Client: Which surface of the target does this nanobody cover?

Consultant: A patch of strands, loops and helix, rich in aromatic side chains, on the PAZ domain of the Caenorhabditis elegans Argonaute protein HRDE-1.

Client: The target sequence is: DAAELEHAFGERGNTKRCIEEALKGLDVECTHLKGNLIRVSSIAENNAENTSFMMKDDKGEREVTVAEYFLLQYNIKLKYPRLPLVVSKRFKHESFFPMELLRIAP

The starting nanobody is: QLQLVESGGGLVQAGGSMRLSCAASGTITNYYMGWHRQAPGKQRELVAKIYRGTTDYDDSVKGRFTISRDNTKNTVYLQMNSLKVEDTAVYYCAALSDSPDGREYWGQGTQVTVSS

Folding the sequences together gives this model.
Amino acid sequence: DAAELEHAFGERGNTKRCIEEALKGLDVECTHLKGNLIRVSSIAENNAENTSFMMKDDKGEREVTVAEYFLLQYNIKLKYPRLPLVVSKRFKHESFFPMELLRIAP
Amino acid sequence: QLQLVESGGGLVQAGGSMRLSCAASGTITNYYMGWHRQAPGKQRELVAKIYRGTTDYDDSVKGRFTISRDNTKNTVYLQMNSLKVEDTAVYYCAALSDSPDGREYWGQGTQVTVSS
């Protein structure tokens, strides 16, 4: 579960590589968007508190962290924002997803 | 739900030019817009993408193809110059959301055939 993963990543070693090997190539479902599947490419070095992107809306552009995005867009405060993000690569573009919001697709 | 409709494909002589269009049913500002192609027996490959003012191209088409967008018409274009027989493929318009939601949409494709 996410709490055990956060603790294990804090202790470091080969945990990232082992989790990456277990998850790479699997389809996972976004729990905040039922039916939205992504394919896991890797596990990021950074997490939802220190990864930012440019959010653009009708009021302009601003830089937000992944954690801020889920609070603003979905009113979801992440419980484990320091877990490394899951990476999915499409269009030669890496998208980053909080682990706690993903589940393995049936 | 974003719908994408490609147009502009057809038959063209090698060395010729062709422009593809991709009309979107809604605002495309917050999407990575791209053109992909799939030749018979080959894997689908990204040809060009555009996000806001930034473009990126596959090495095989650099200098020959130009991707552009018109946000007021919600339309993306691919201008293809100096066409080669190797460019023969079905060309697909696609959109990828720029948010961590990861939503992805595809058009039905338009055939481009380059004859020698």
């Amino acid at each position: 579960d996410a709490a055990e993963l956060e603790h294990a990543f804090g202790e470091r070693g080969n945990t990232k590589r082992c989790i990456e090997e277990a998850l790479k190539g699997l389809d996972v479902e976004c729990t905040h968007l039922k039916g939205n599947l992504i394919r896991v490419s890797s596990i990021a070095e950074n997490n939802a508190e220190n990864t930012s992107f440019m959010m653009k809306d009708d009021k302009g552009e601003r830089e937000v962290t992944v954690a801020e995005y889920f609070l603003l867009q979905y009113n979801i405060k992440l419980k484990y924002p320091r877990l490394p993000l899951v990476v999915s690569k499409r269009f030669k573009h890496e998208s980053f997803f909080p682990m706690e919001l993903l589940r393995i697709a049936p | 739900q974003l719908q994408l409709v490609e147009s502009g494909g057809g038959l063209v002589q090698a060395g010729g030019s062709m422009r593809l269009s991709c009309a979107a049913s809604g605002t495309i500002t917050n999407y990575y817009m791209g053109w992909h192609r799939q030749a018979p027996g080959k894997q689908r490959e990204l040809v060009a993408k555009i996000y806001r003012g930034t473009t990126d191209y596959d090495d095989s088409v650099k200098g020959r193809f130009t991707i552009s967008r018109d946000n007021t018409k919600n339309t993306v274009y691919l201008q293809m110059n100096s066409l080669k027989v190797e460019d023969t493929a079905v060309y697909y318009c696609a959109a990828l959301s720029d948010s961590p939601d990861g939503r992805e949409y595809w058009g039905q494709g338009t055939q481009v055939t380059v004859s020698s």

Consultant: Numbering runs sequentially along each chain, not by an antibody scheme. Each step builds on the template, the best design so far. All structures and outcomes here are computed, not measured.

Client: The binder's E104, in CDR3, forms a salt bridge with the target's R90. Does E104W do anything to binding?

Consultant: Yes, it is predicted to weaken it, so the template stays. No reliable bound arrangement emerges; perhaps the rigid indole is too bulky here.

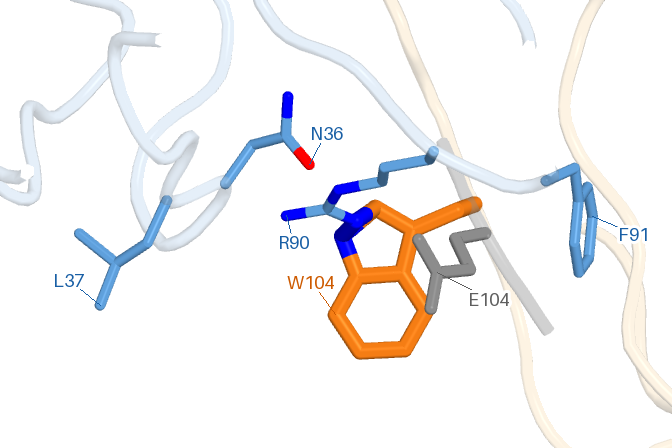
E104W, with the old side chain gray, the new one orange, and target residues N36, L37, R90 and F91 blue. The close-ups each come from a single predicted structure, whose polar contacts are dashed; some don't hold up in repeat predictions, and the text doesn't count them.

Client: If E104M replaces that same salt-bridging glutamate, which way does binding move?

Consultant: Slightly upward in the prediction, and E104M joins the template. Methionine lies against the target's R90 and F91, and the binder's P100 gains a backbone hydrogen bond with target F96. A flexible nonpolar chain apparently makes up for the lost charge pair.

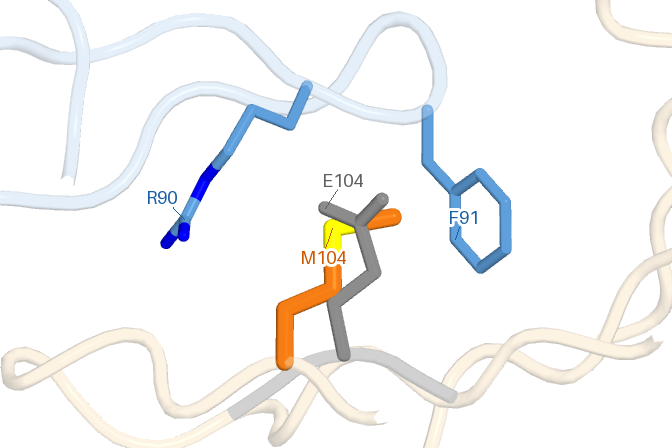
E104M beside target R90 and F91.

Client: Besides that bond, P100 in CDR3 touches target F53, V66 and Y69. Tighter or looser after P100V?

Consultant: Looser, as modelled, so proline stays. The variant cannot be placed with confidence. Proline's ring may hold the loop in a shape that fits this hydrophobic patch.

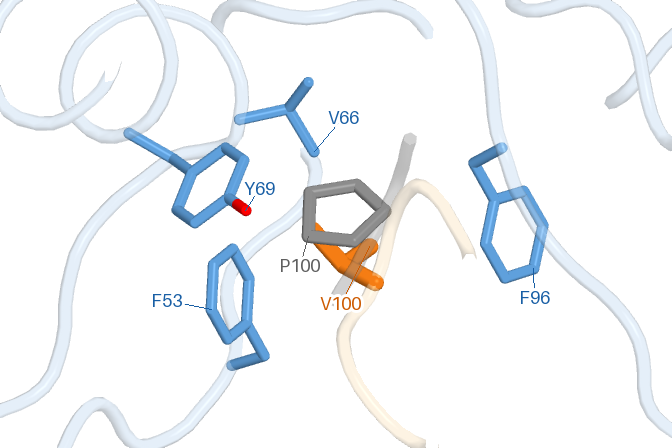
P100V among target F53, V66, Y69 and F96.

Client: R103 in CDR3 only grazes target L33, N36 and R90. Does R103T favour or disfavour binding?

Consultant: It is predicted to disfavour binding and is dropped. Threonine contacts target N36, while the binder's S99 loses its packing against target Y69. A short, branched residue may shift the neighbouring loop.

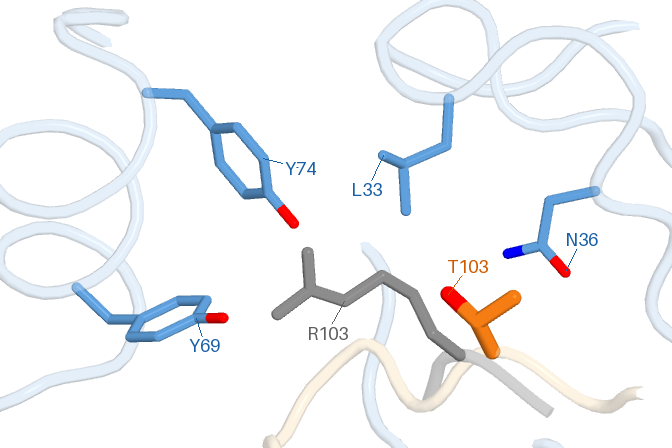
R103T with target L33, N36, Y69 and Y74.

Client: Does R103P, at that same lightly engaged arginine, affect binding?

Consultant: Yes, predicted binding weakens, and arginine remains. There is no dependable complex to inspect, but proline may restrict the backbone unhelpfully.

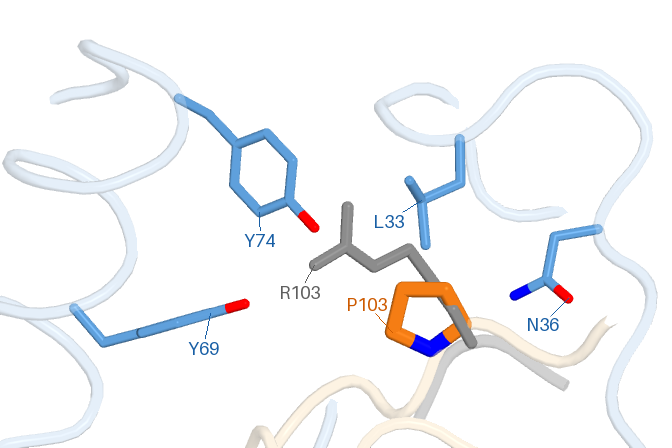
R103P with target L33, N36, Y69 and Y74.

Client: D101 in CDR3 hydrogen-bonds to target Y69 and Y74 and touches H32, L33, F70 and F97. Which direction does D101M take binding?

Consultant: Downward, by the prediction, so it is not kept. Its placement is uncertain; a longer side chain probably struggles to fit among so many rings.

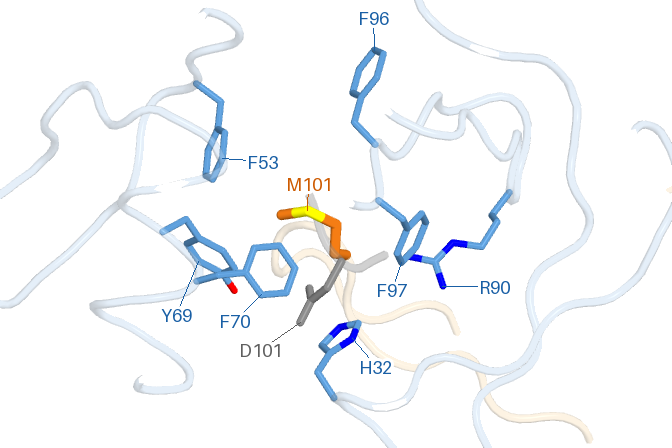
D101M amid target H32, Y69, F70, F96 and F97.

Client: The backbone of G102 in CDR3 hydrogen-bonds to target R90. Tighter or looser with G102D?

Consultant: Far looser in the prediction, so glycine stays. No convincing complex appears. An acid near arginine sounds attractive, but this spot may need glycine's small size or backbone freedom.

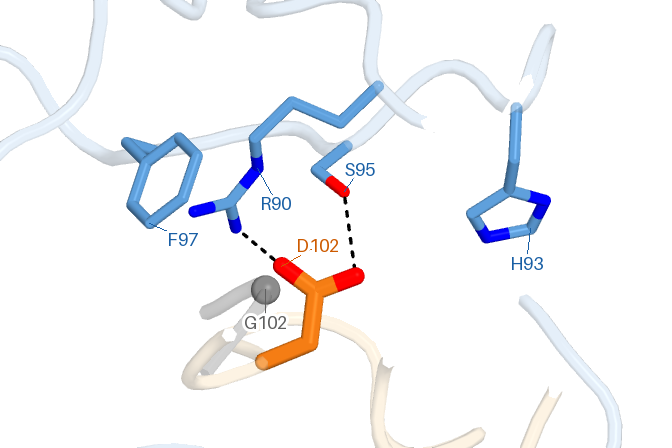
G102D near target R90, H93, S95 and F97.

Client: K49 in CDR2 touches target F91 and hydrogen-bonds to its backbone. Does K49I favour binding or disfavour it?

Consultant: Neither, as computed, and the template is unchanged. Isoleucine rests against target F91 and K92 without the hydrogen bond. Binder D56 reaches target K92 and binder D98 pairs with target K56, while binder S99 loses packing against target Y69. These shifts may cancel out.

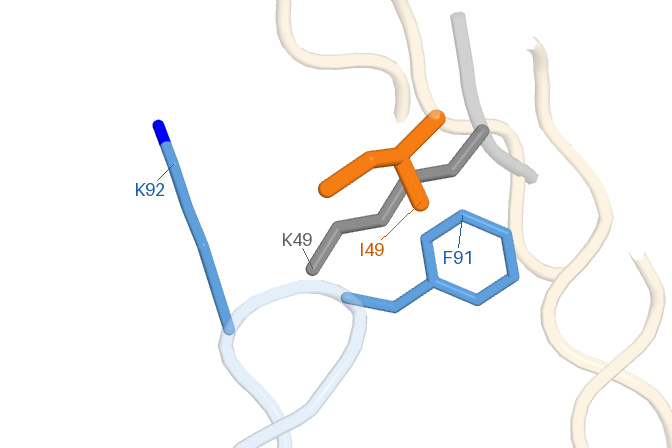
K49I beside target F91 and K92.

Client: A95 in CDR3 has only marginal contact with target F91. Does A95T do anything at all?

Consultant: Yes, it is expected to weaken binding, so alanine stays. The bound geometry is unresolved, and the contacts offer no explanation.

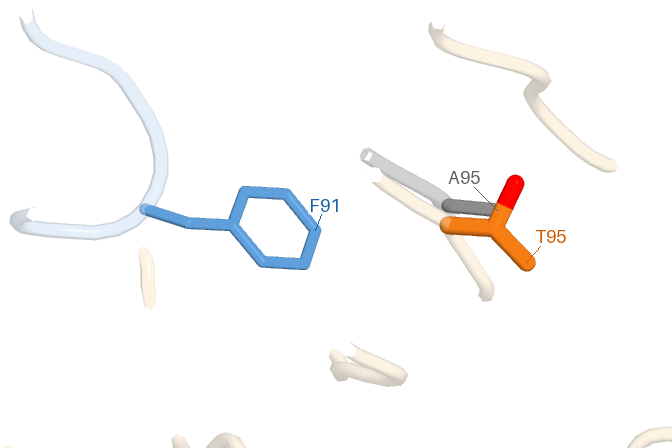
A95T near target F91.

Client: In CDR3, S99 touches and hydrogen-bonds to target Y69, while D101 sits among the aromatics, bonded to target Y69 and Y74. Which way does S99R/D101G move binding?

Consultant: Upward: predicted binding improves, and both substitutions enter the template. R99 lies against target F53 and Y69. The G101 backbone hydrogen-bonds to target H32 and to the backbone of target F96, taking over the latter bond from P100. Removing the side chain may let the main chain settle closer, though this step alone cannot divide the credit.

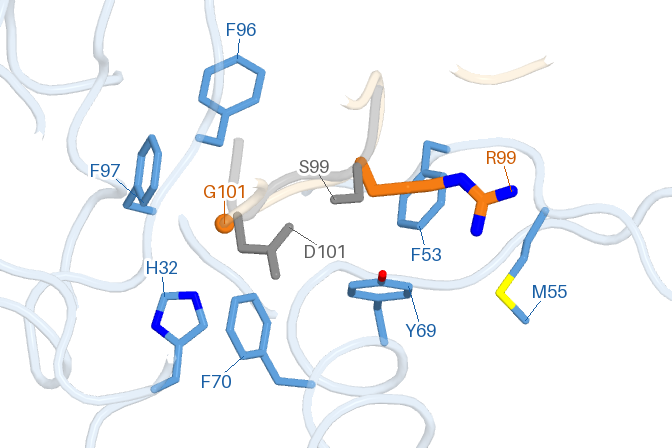
S99R/D101G with target H32, F53, Y69 and F96.

Client: G101 now makes those two backbone bonds. Tighter or looser if G101D restores the aspartate?

Consultant: Looser, the prediction says, so glycine stays. Aspartate hydrogen-bonds to target H32, Y69 and Y74, but binder P100 loses target V66, and binder R103 loses target L33 and K34. This isolates a benefit of glycine when R99 is present. Aspartate's own contacts seem to come at the expense of its neighbours' fit.

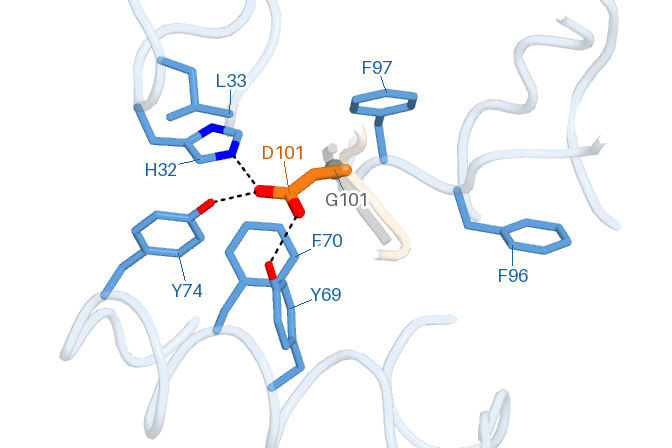
G101D among target H32, Y69, Y74 and F96.

Client: R52 in CDR2 sits close to another positive charge, target K56. Does R52W favour or disfavour binding?

Consultant: It does neither in the model and is not adopted. Tryptophan leans on K56, and binder N30 and R99 gain hydrogen bonds to that lysine's backbone. The contacts don't explain why these gains and the removal of a like charge bring no advantage.

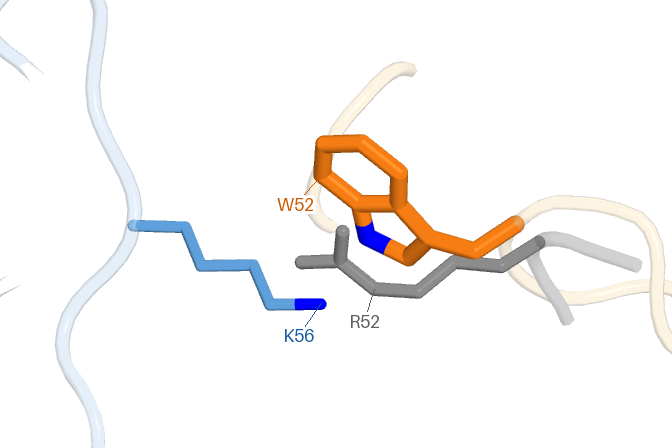
R52W beside target K56.

Client: In CDR3, L96 touches target R90, F91 and H93, while R103 touches target L33 and N36 and hydrogen-bonds to the K34 backbone. Does L96T/R103P change binding?

Consultant: Yes, it greatly weakens predicted binding, and neither is kept. T96 hydrogen-bonds to R90 but loses H93, and P103 retains only L33. Shorter reach may hurt at both sites. R103P is unfavourable alone on an earlier template, so the share due to L96T is unknown.

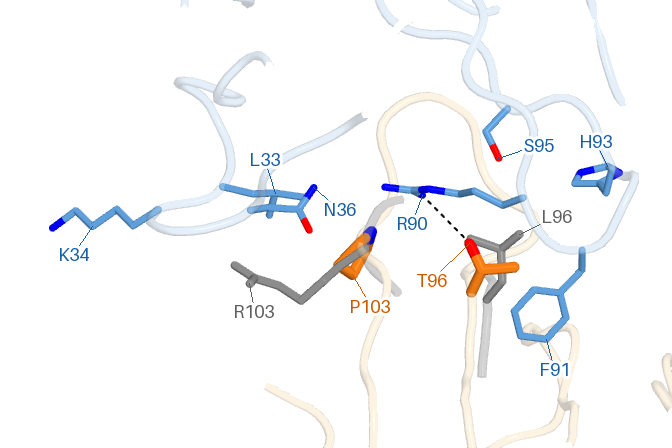
L96T/R103P with target L33, K34, N36, R90, F91 and H93.

Client: M33 in CDR1 just brushes target F91. Which direction for M33T?

Consultant: Upward: modelled binding improves, and M33T joins the template. Threonine also hardly reaches F91, while binder R99 gains a hydrogen bond to the backbone of target K56. That bond also appears in variants that do not improve, so it is an incomplete explanation. An indirect effect on loop positioning is possible.

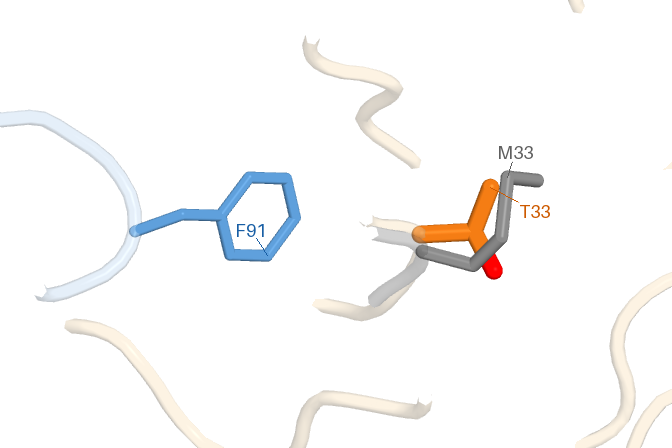
M33T near target F91.

Client: A94, at the base of CDR3, rests against target F91. Tighter or looser after A94M?

Consultant: Much looser, as predicted, so alanine stays. Methionine finds no stable target contact. Binder W106 reaches F91, but binder Y32 and L46 both lose it, and L46 also loses target K92. The extra bulk probably disrupts the pocket that receives F91.

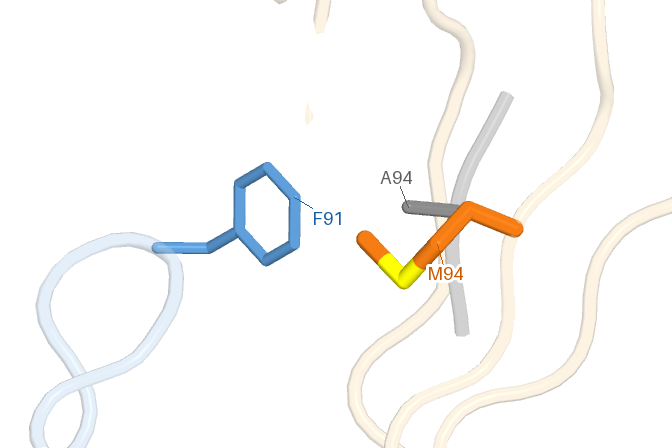
A94M beside target F91.

Client: Y32 in CDR1 touches target F91 and H93, hydrogen-bonding to the latter, and P100 in CDR3 meets target F53, V66 and Y69. Does Y32I/P100Y favour or disfavour binding?

Consultant: It is predicted to disfavour binding strongly, and the template stands. I32 keeps both neighbours but lacks the hydrogen bond. Y100 adds target F96 and some polar contacts appear elsewhere, yet binder L96 loses target H93 and binder R99 loses target F53. The missing hydroxyl, a reshaped loop or both could be responsible.

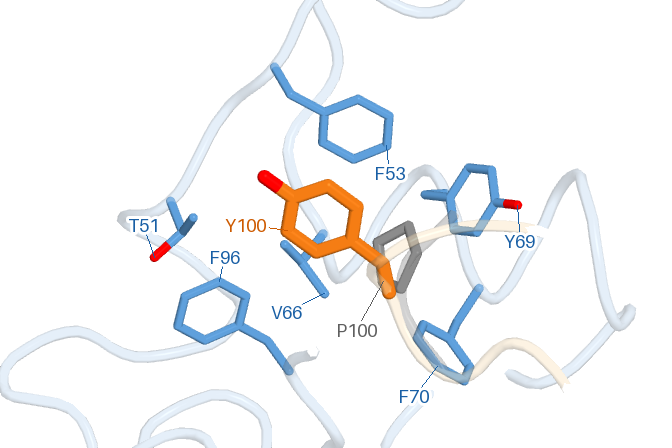
P100Y among target F53, V66, Y69 and F96.

Client: Which design is best overall?

Consultant: The one carrying M33T/S99R/D101G/E104M. It is predicted to bind far better than the start, with moderate confidence in its interface. Its sequence is: QLQLVESGGGLVQAGGSMRLSCAASGTITNYYTGWHRQAPGKQRELVAKIYRGTTDYDDSVKGRFTISRDNTKNTVYLQMNSLKVEDTAVYYCAALSDRPGGRMYWGQGTQVTVSS

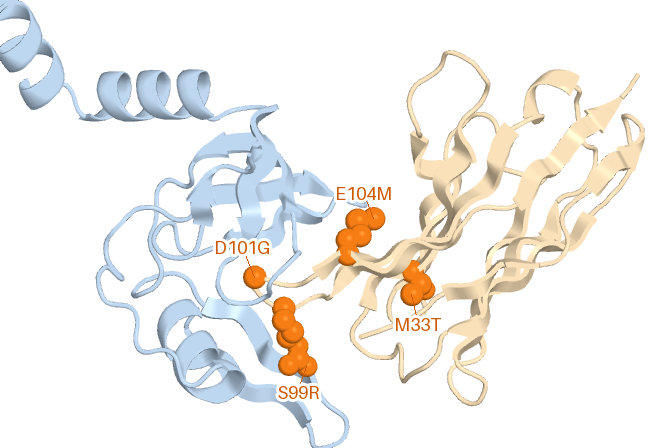
The whole final complex, with the target pale blue, the binder pale orange and side chains that differ from the start as orange spheres.

Client: So what does this target want from a binder?

Consultant: The predictions favour a pocket around target F91, lined by the binder's Y32, H36, L46, K49, A94, L96 and M104. They prefer a small residue at 94 and, slightly, flexible methionine over glutamate at 104. At the pocket's edge they favour threonine at 33 and alanine at 95, while 49 and 52 each tolerate the hydrophobic replacement tried.

They also favour a CDR3 tip that binds partly through its backbone. Binder R99 and P100 cover target F53 and Y69, glycines at 101 and 102 hydrogen-bond to target H32, F96 and R90, and a long arginine at 103 reaches the target's L33 to N36 loop. They disfavour replacing the proline at 100, shortening 103, putting tryptophan at 104, or adding bulk at 94, 95, 101 or 102.